Target, a Panacea domain-containing protein from Eubacteriales: MSMTALQLAEYTIRRATEKDKTITNLKLQKTLYYVQGYSLRALNRSAFDETICHWQYGPVVPIVYFAYSTNGANPLSVNDSTDVPSLTTEEQTLYNKVIDKCLALSARSLVSKTHEEAPWTHTSDREPISIEEIRRFFCRANPLELE

Starting binder, a 72-residue minibinder: MLKRGAEIMIEKITKEDKEFKKELMEFVKKNKDNPEKMKKLNKAASEGAPEDESDLKEKMKKMKKLLKELKK

Co-folded model of the target and the binder:
């Protein structure tokens, strides 16, 4: 059973807390985009099916953006609701690796990276970034330099 | 857009704002395998980045209304 993007967002926030790192809505959006890309590259499937769009500060999952928009620019907190499907060992290993890498980079650095990547540059403002654009880029490139 | 516009600040967070996240999460969890409902939700959410707090709250209100309609 795959996660929704909202479930993956909660997973990501929990991981940030476990690693004693803060995460804002902006960094969360870039993290979800990279998890999606690496899931397509390494597992040949999407991590979530919600739409990713081209916004001014990089790729955004708008449904997730609006769910956490009440926090503004403040750090996000763990939701004590824990209804997240079990991940396979393969998924857990991959997602944790991607999330940890994104947590180690600043939001500004992640935004700058996405602005140089084909999925964002080949998509018009506010339009959906197609899964094919994301798959194509991540299968040919390794932007976070993960093994 | 404003430098801070990537993360719009909400000065007063209402109970309805907090409930919106819960409603959205529950709707998506229940309807993730319903392509027609999810397409409508994705379209509504993707109609543009909010420009300020007022626009953000208006977009959230429109999305909440859509969620109620799709539950029918």
């Amino acid at each position: 059973m795959s996660m929704t993007a909202l479930q993956l967002a909660e997973y990501t926030i929990r991981r940030a807390t476990e690693k004693d790192k803060t995460i804002t809505n902006l960094k969360l959006q870039k993290t979800l985009y990279y998890v999606q890309g690496y899931s397509l590259r390494a597992l040949n499937r999407s991590a979530f099916d919600e739409t990713i769009c081209h916004w001014q500060y990089g790729p955004v999952v708008p449904i997730v953006y609006f769910a956490y928009s009440t926090n503004g620019a403040n750090p996000l907190s763990v939701n004590d609701s824990t209804d997240v499907p079990s991940l396979t060992t393969e998924e857990q290993t991959l997602y944790n690796k991607v999330i940890d890498k994104c947590l180690a980079l600043s939001a500004r650095s992640l935004v700058s990276k996405t602005h140089e990547e084909a999925p964002w540059t080949h998509t018009s403002d506010r339009e959906p970034i197609s899964i094919e654009e994301i798959r194509r880029f991540f299968c040919r490139a390794n932007p976070l330099e993960l093994e | 857009m404003l430098k801070r516009g990537a993360e719009i600040m909400i000065e007063k967070i209402t109970k309805e704002d907090k409930e919106f996240k819960k409603e959205l999460m529950e709707f998506v969890k229940k309807n993730k395998d319903n392509p027609e409902k999810m397409k409508k939700l994705n379209k509504a959410a993707s109609e543009g980045a909010p420009e300020d707090e007022s626009d953000l709250k208006e977009k959230m209100k429109k999305m909440k209304k859509l969620l109620k309609e799709l539950k029918k």

The site was largely helical, running from Pro62 to Thr70 of the target, with Leu6 and Glu10 nearby and loop residues such as Thr51, Trp55 and Arg126 around it. All structures and binding effects here are plausible predictions, not measurements.

## Variant 1

Ala6 went to Leu, Phe20 to Trp and Ala49 to Arg. The originals had rested on target Tyr57, Phe66 and Trp55, respectively. Afterwards, predicted affinity was lower than the starting design's. Leu6 found no stable partner, and Trp20 hydrogen-bonded to the backbone of target Phe66. Arg49 formed a salt bridge with target Asp125 but approached Arg126, whose like charge may have offset it.

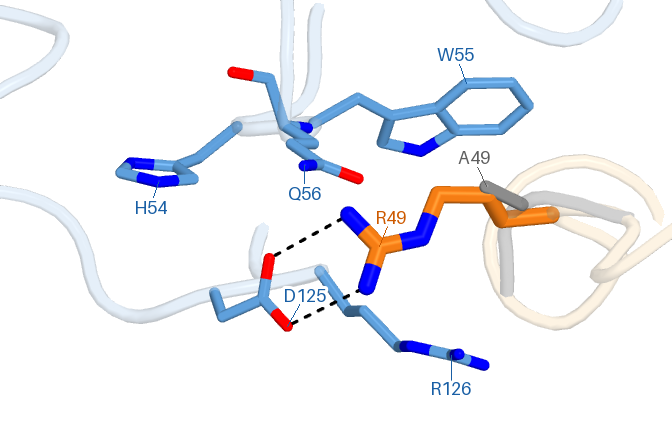
Ala49 to Arg near target Trp55, Asp125 and Arg126, with the old side chain gray, the new one orange and target residues blue. Dashes in these pictures mark polar contacts in a single prediction; the description keeps to bonds found in a majority of the models.

## Variant 2

Ile8, at the interface's fringe, went to Met, Phe20 to Met and Leu41 to Ala. The latter two had packed against target Phe66 and Ile63. Put simply, the binder was predicted to stick far less tightly. No reliable pose emerged, perhaps because two hydrophobic supports were trimmed together.

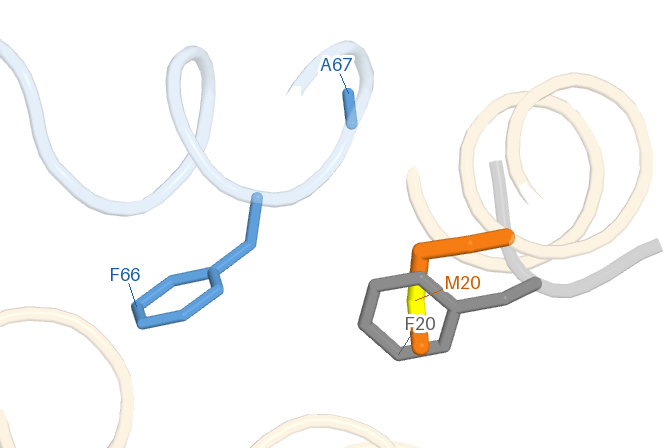
Phe20 to Met beside target Phe66 and Ala67.

## Variant 3

Ala6 went to Asp, Glu7 to Thr and Ala45 to Ile. Ala6 had touched target Tyr57, Glu7 had hydrogen-bonded to target Thr24 and the Leu26 backbone, and Ala45 had sat on target Pro62 and Ile63. The combination was a predicted setback. Asp6 bonded to the backbone of target Tyr57 and Ile45 added target Phe66, but Thr7, probably too short, lost the glutamate's bonds.

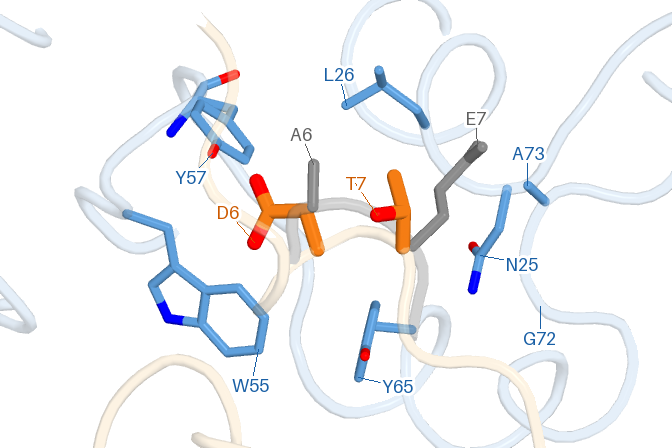
Glu7 to Thr and Ala6 to Asp near target Leu26, Tyr57 and Ala73.

## Variant 4

Ile10 went to Leu, Lys29 to Leu and Ala49 to Gly. They had met target Thr70, Asp83 (through a salt bridge) and Trp55, respectively. Computed affinity fell sharply. Leu29 found target Gln7, but Leu10 and Gly49 made little contact, and the loss of both packing and a charge pair probably added up.

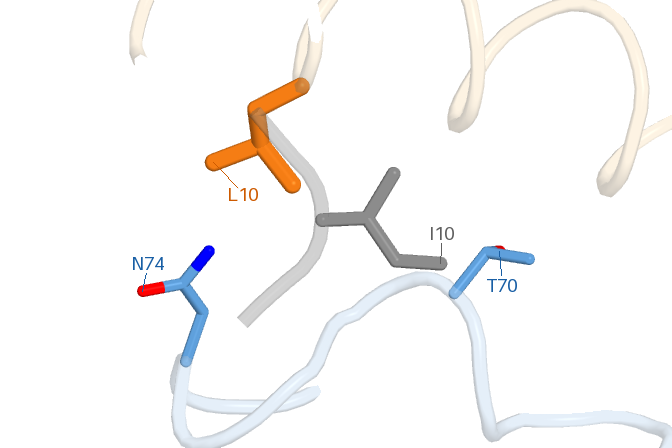
Ile10 to Leu near target Thr70 and Asn74, with the old binder laid onto the new pose.

## Variant 5

Arg4 went to Tyr, Met25 to Phe and Met60 to Phe. Arg4 had lacked a steady partner, Met25 had lain on target Leu6 and Glu10, and Met60 had only grazed the surface. The binder was predicted to hold on more tightly, and this became the running best.

Tyr4 met target Gln56, Phe25 extended its position's reach to target Ala67 and Tyr68, and Phe60 packed against target Phe66 and Thr70. Broad, rigid rings probably covered more surface, though no single substitution could be credited.

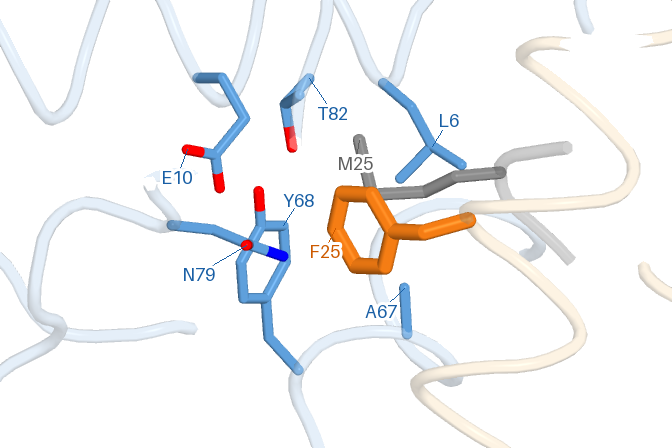
Met25 to Phe among target Leu6, Glu10, Ala67 and Tyr68.

## Variant 6

On this new running best, Asp17 went to Leu, Leu24 to Met and Lys29 to Phe. Asp17 had skimmed target Thr70, while the others had touched target Ala67 and Asp83. The model indicated a setback. Leu17 stayed peripheral, Met24 shifted to target Ile63, and Phe29 lay against target Asp83, plausibly a poorer partner for an acid than lysine.

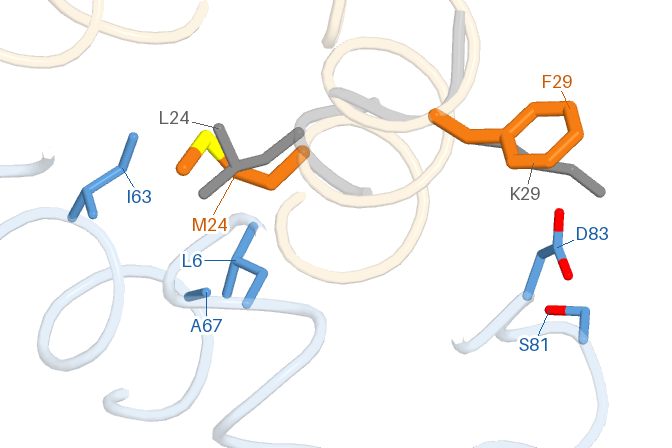
Leu24 to Met and Lys29 to Phe near target Ile63, Ala67 and Asp83.

## Variant 7

Glu7 went to Ser, Val28 to Leu and Lys59 to Gln. Glu7 had only brushed target Leu26 in the running best, Val28 had packed on target Thr4 and Leu6, and Lys59 on target Phe66. Predicted affinity was far lower. Without a dependable pose, there were no contacts to explain why.

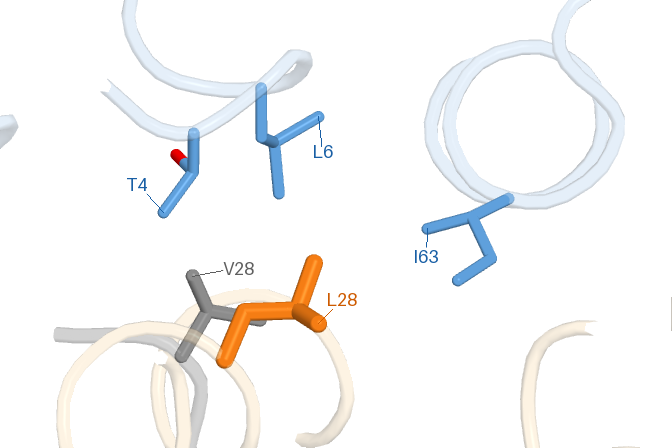
Val28 to Leu beside target Thr4, Leu6 and Ile63.

## Variant 8

Phe25 went to Ser, Lys29 to Arg and Ser46 to Ile. Phe25 had spanned target Leu6, Glu10, Ala67 and Tyr68, Lys29 had touched target Asp83, and Ser46 had been marginal. The modelled grip was much weaker. Arg29 made a salt bridge with target Asp83 and Ile46 reached target Thr51 and Cys53. However, small, polar Ser25 left the ring's patch uncovered and Asn42 lost its hydrogen bonds to target Thr51, losses that probably outweighed the gains.

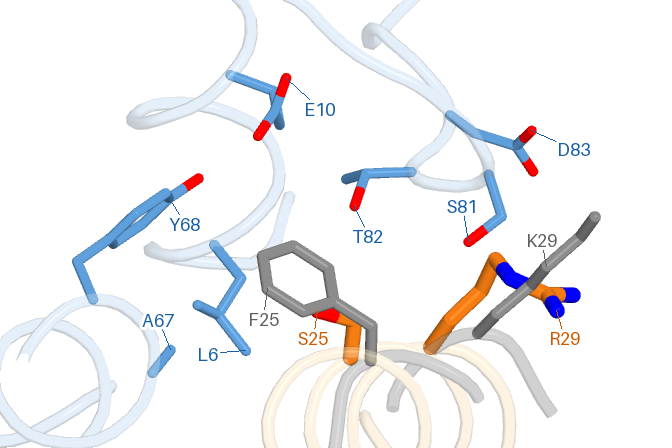
Phe25 to Ser and Lys29 to Arg near target Leu6, Tyr68 and Asp83.

## Variant 9

Ile10 went to Leu, Leu24 to Met and Phe25 to Thr. They had covered target Thr70, Ala67 and the Leu6–Tyr68 patch, respectively. This was a large predicted setback. Leu10 kept its partner and Met24 moved to target Ile63, while Thr25 packed only against target Thr82, again suggesting an underfilled patch.

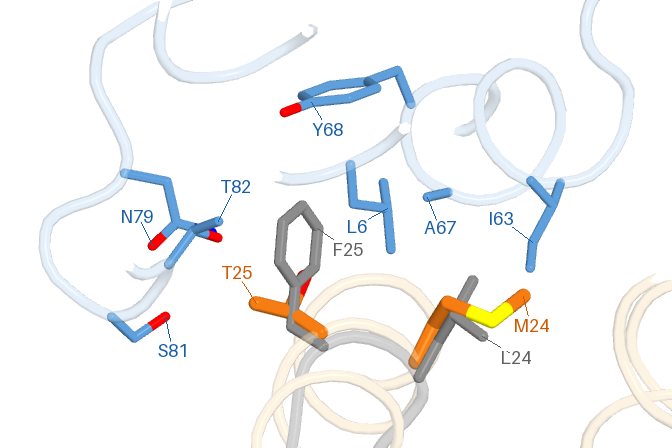
Phe25 to Thr and Leu24 to Met near target Ile63, Ala67 and Thr82.

## Variant 10

Ala6 went to Tyr, Ile8 to Thr and Phe25 to Trp. The first two had grazed target Tyr65, while Phe25 had occupied its patch. Computed affinity dropped steeply. Tyr6 gained target Trp55 and Tyr65, and Thr8 remained marginal. Trp25 kept target Leu6 and Glu10 but traded Ala67 and Tyr68 for Thr82, so shape may matter as much as size there.

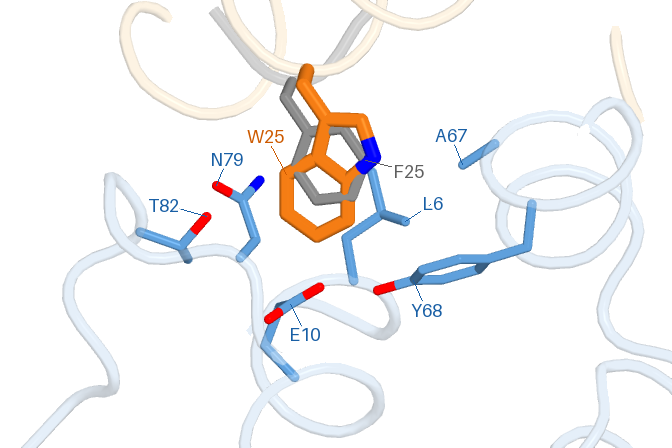
Phe25 to Trp among target Leu6, Glu10, Tyr68 and Thr82.

## Variant 11

Leu2 went to Phe, Glu51 to His and Phe60 to Leu. Leu2 had had no steady contact, Glu51 had brushed target Arg126, and Phe60 had packed on target Phe66 and Thr70. The binder was predicted to stick about as before, and the running best stayed. Phe2 and His51 hardly engaged, and Leu60 kept target Phe66, suggesting that position 60 did not need a ring.

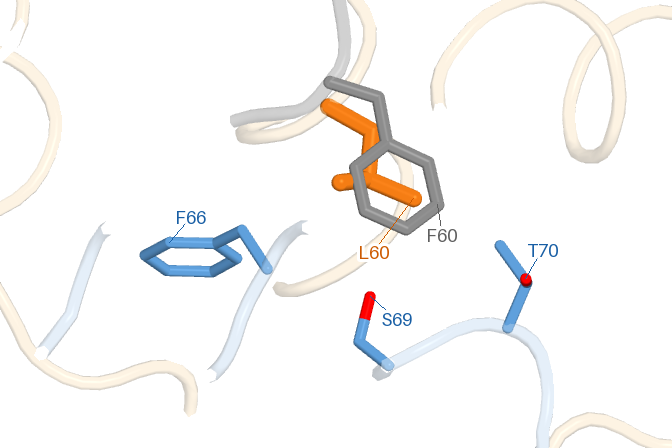
Phe60 to Leu beside target Phe66, Ser69 and Thr70.

## Variant 12

Phe25 went to Val, Lys32 to Arg and Leu41 to Met. Phe25 had covered its patch, Lys32 had skimmed target Thr4 and Gln7, and Leu41 had rested on target Ile63. The prediction was a major setback. Arg32 engaged the target's N-terminus, but Met41 loosened from target Ile63 and Val25 kept only target Leu6. Valine, although hydrophobic, was probably too short.

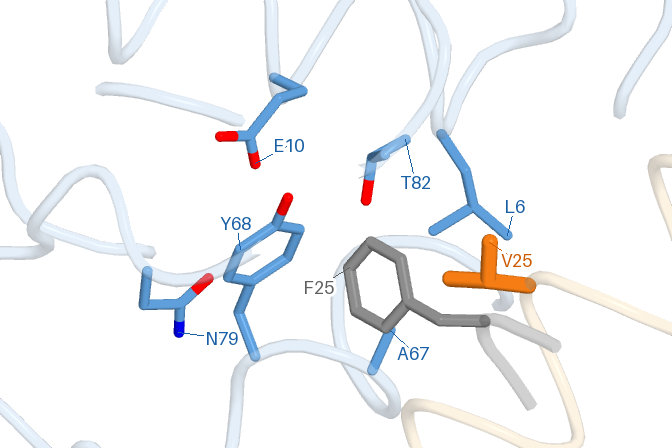
Phe25 to Val near target Leu6, Glu10, Ala67 and Tyr68.

## Variant 13

Glu7 went to Trp, Ala45 to Trp and Pro50 to Phe. Glu7 had brushed target Leu26, Ala45 had sat on target Pro62 and Ile63, and Pro50 on target Trp55, Tyr65 and Phe66. Expected affinity was much lower, and no convincing pose formed. Bulky rings may not have fitted where the compact alanine and proline had been.

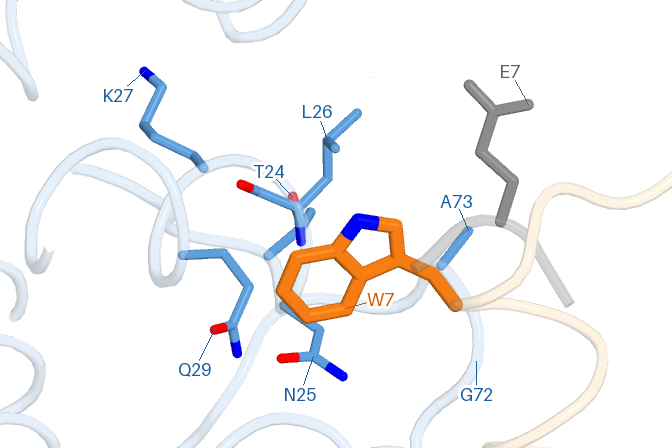
Glu7 to Trp near target Thr24, Leu26 and Ala73, with the variant laid onto the earlier design's pose.

## Variant 14

Gly5, at the periphery, went to Thr, Leu24 to Tyr and Leu56 to Phe. Leu24 had touched target Ala67, and Leu56 target Phe66 and Ser69. The binder was modelled as sticking far less tightly. Thr5 stayed marginal, while Tyr24 added packing and a bond to the backbone of target Ile63. But Phe56, Pro50 and Lys59 all came away from target Phe66, perhaps because the added bulk shifted the binder.

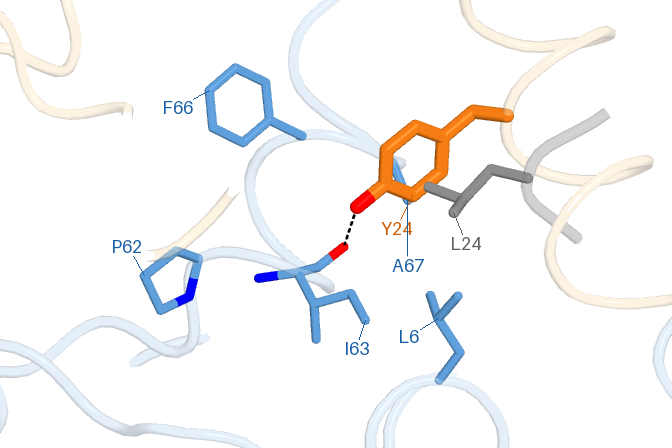
Leu24 to Tyr beside target Ile63, Phe66 and Ala67.

## Variant 15

Ala6 went to Gly, Asn42 to Asp and Lys64 to Arg. Ala6 had grazed target Tyr65, Asn42 had touched target Glu50 and hydrogen-bonded to Thr51, and Lys64 had lacked a stable partner. This was a predicted improvement and became the running best.

Asp42 kept the asparagine's contacts, while Gly6 and Arg64 hardly engaged, so the substitutions' own contacts did not explain the gain. Elsewhere, Glu7 bonded to the backbone of target Leu26, possibly helped by glycine's flexibility, and Glu51 paired with target Arg126.

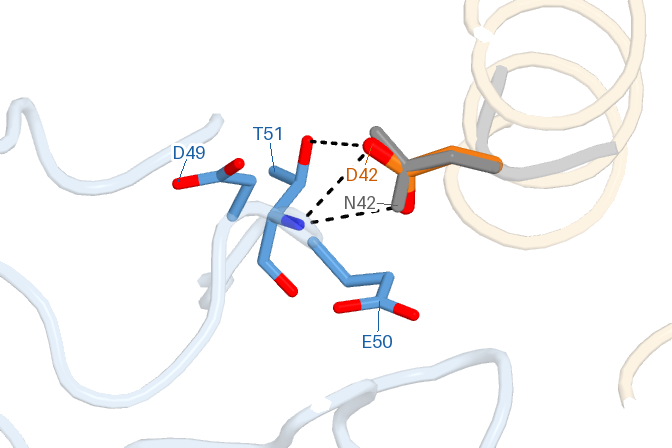
Asn42 to Asp beside target Asp49, Glu50 and Thr51.

## Variant 16

Starting from that design, Glu7 went to Phe, Phe25 to Arg and Leu56 to Val. Glu7 had bonded to target Thr24 and Leu26, Phe25 had filled its patch, and Leu56 had touched target Phe66 and Ser69. Predicted affinity fell. Phe7 traded hydrogen bonds for packing, and Val56 kept only target Phe66. Arg25 formed a salt bridge with target Glu10 but left Leu6 and Ala67, apparently a poor exchange.

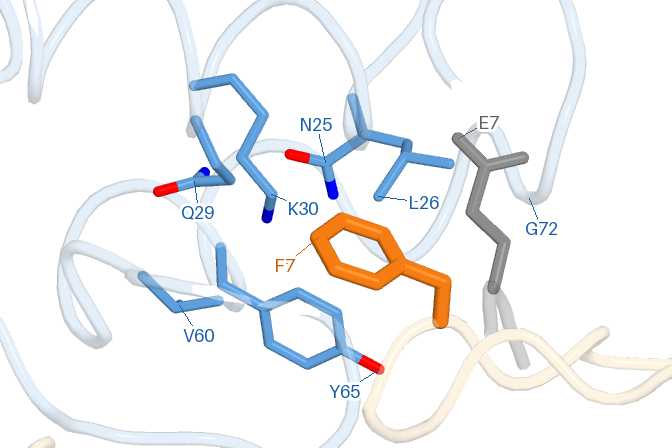
Glu7 to Phe among target Asn25, Leu26, Gln29, Val60 and Tyr65.

## Variant 17

Leu24 went to Gln, Glu51 to Ile and Phe60 to Gln. They had met target Ala67, Arg126 (through a salt bridge) and Thr70, respectively. The computed hold was far weaker. Gln24 bonded to the backbone of target Phe66 and Ala67, and Gln60 to target Ser69. These bonds probably could not repay the burial of polar groups and the lost salt bridge.

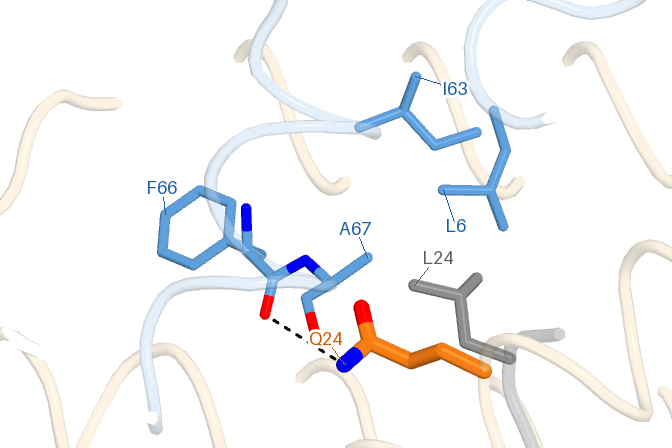
Leu24 to Gln beside target Ile63, Phe66 and Ala67.

## What the target wants

The overall best was variant 15, predicted to bind far better than the start, with a confidently modelled interface. It carried Arg4 to Tyr, Ala6 to Gly, Met25 to Phe, Asn42 to Asp, Met60 to Phe and Lys64 to Arg.

Final sequence: MLKYGGEIMIEKITKEDKEFKKELFEFVKKNKDNPEKMKKLDKAASEGAPEDESDLKEKFKKMRKLLKELKK

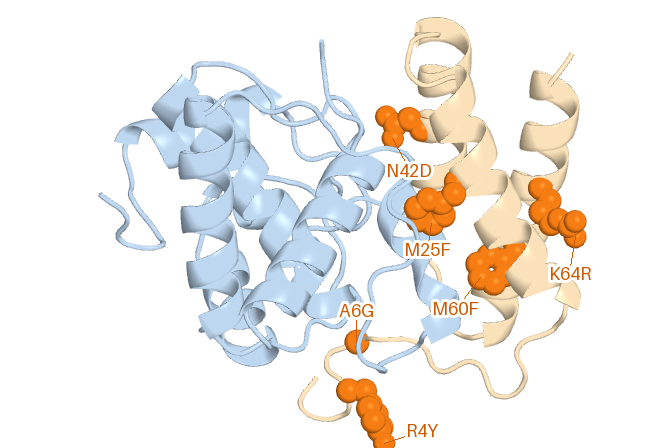
The final complex, with the target pale blue, the binder pale orange and side chains that differ from the start as orange spheres.

The predictions favored hydrophobic cover over the target's helices, although substitutions always came in groups, so individual preferences remain inferences. The clearest was Phe at binder position 25, spanning target Leu6, Glu10, Ala67 and Tyr68. Binder Phe20, Pro50, Leu56, Lys59 and Met63 surrounded target Phe66, while Leu24, Val28, Leu41 and a compact Ala45 supplied neighboring packing. Binder Ile10 and Ile13 covered target Thr70, and position 60 accepted Phe or Leu.

At the rim, the predictions favored polar partners: binder Glu7 for target Thr24 and Leu26, Asp42 for target Thr51, and Glu51 for target Arg126, though that salt bridge also appeared in poorer variants. They argued against small, charged or oversized residues at position 25, bulky rings at 24, 45, 50 and 56, positive charge near target Arg126, and giving up hydrophobic packing for extra hydrogen bonds.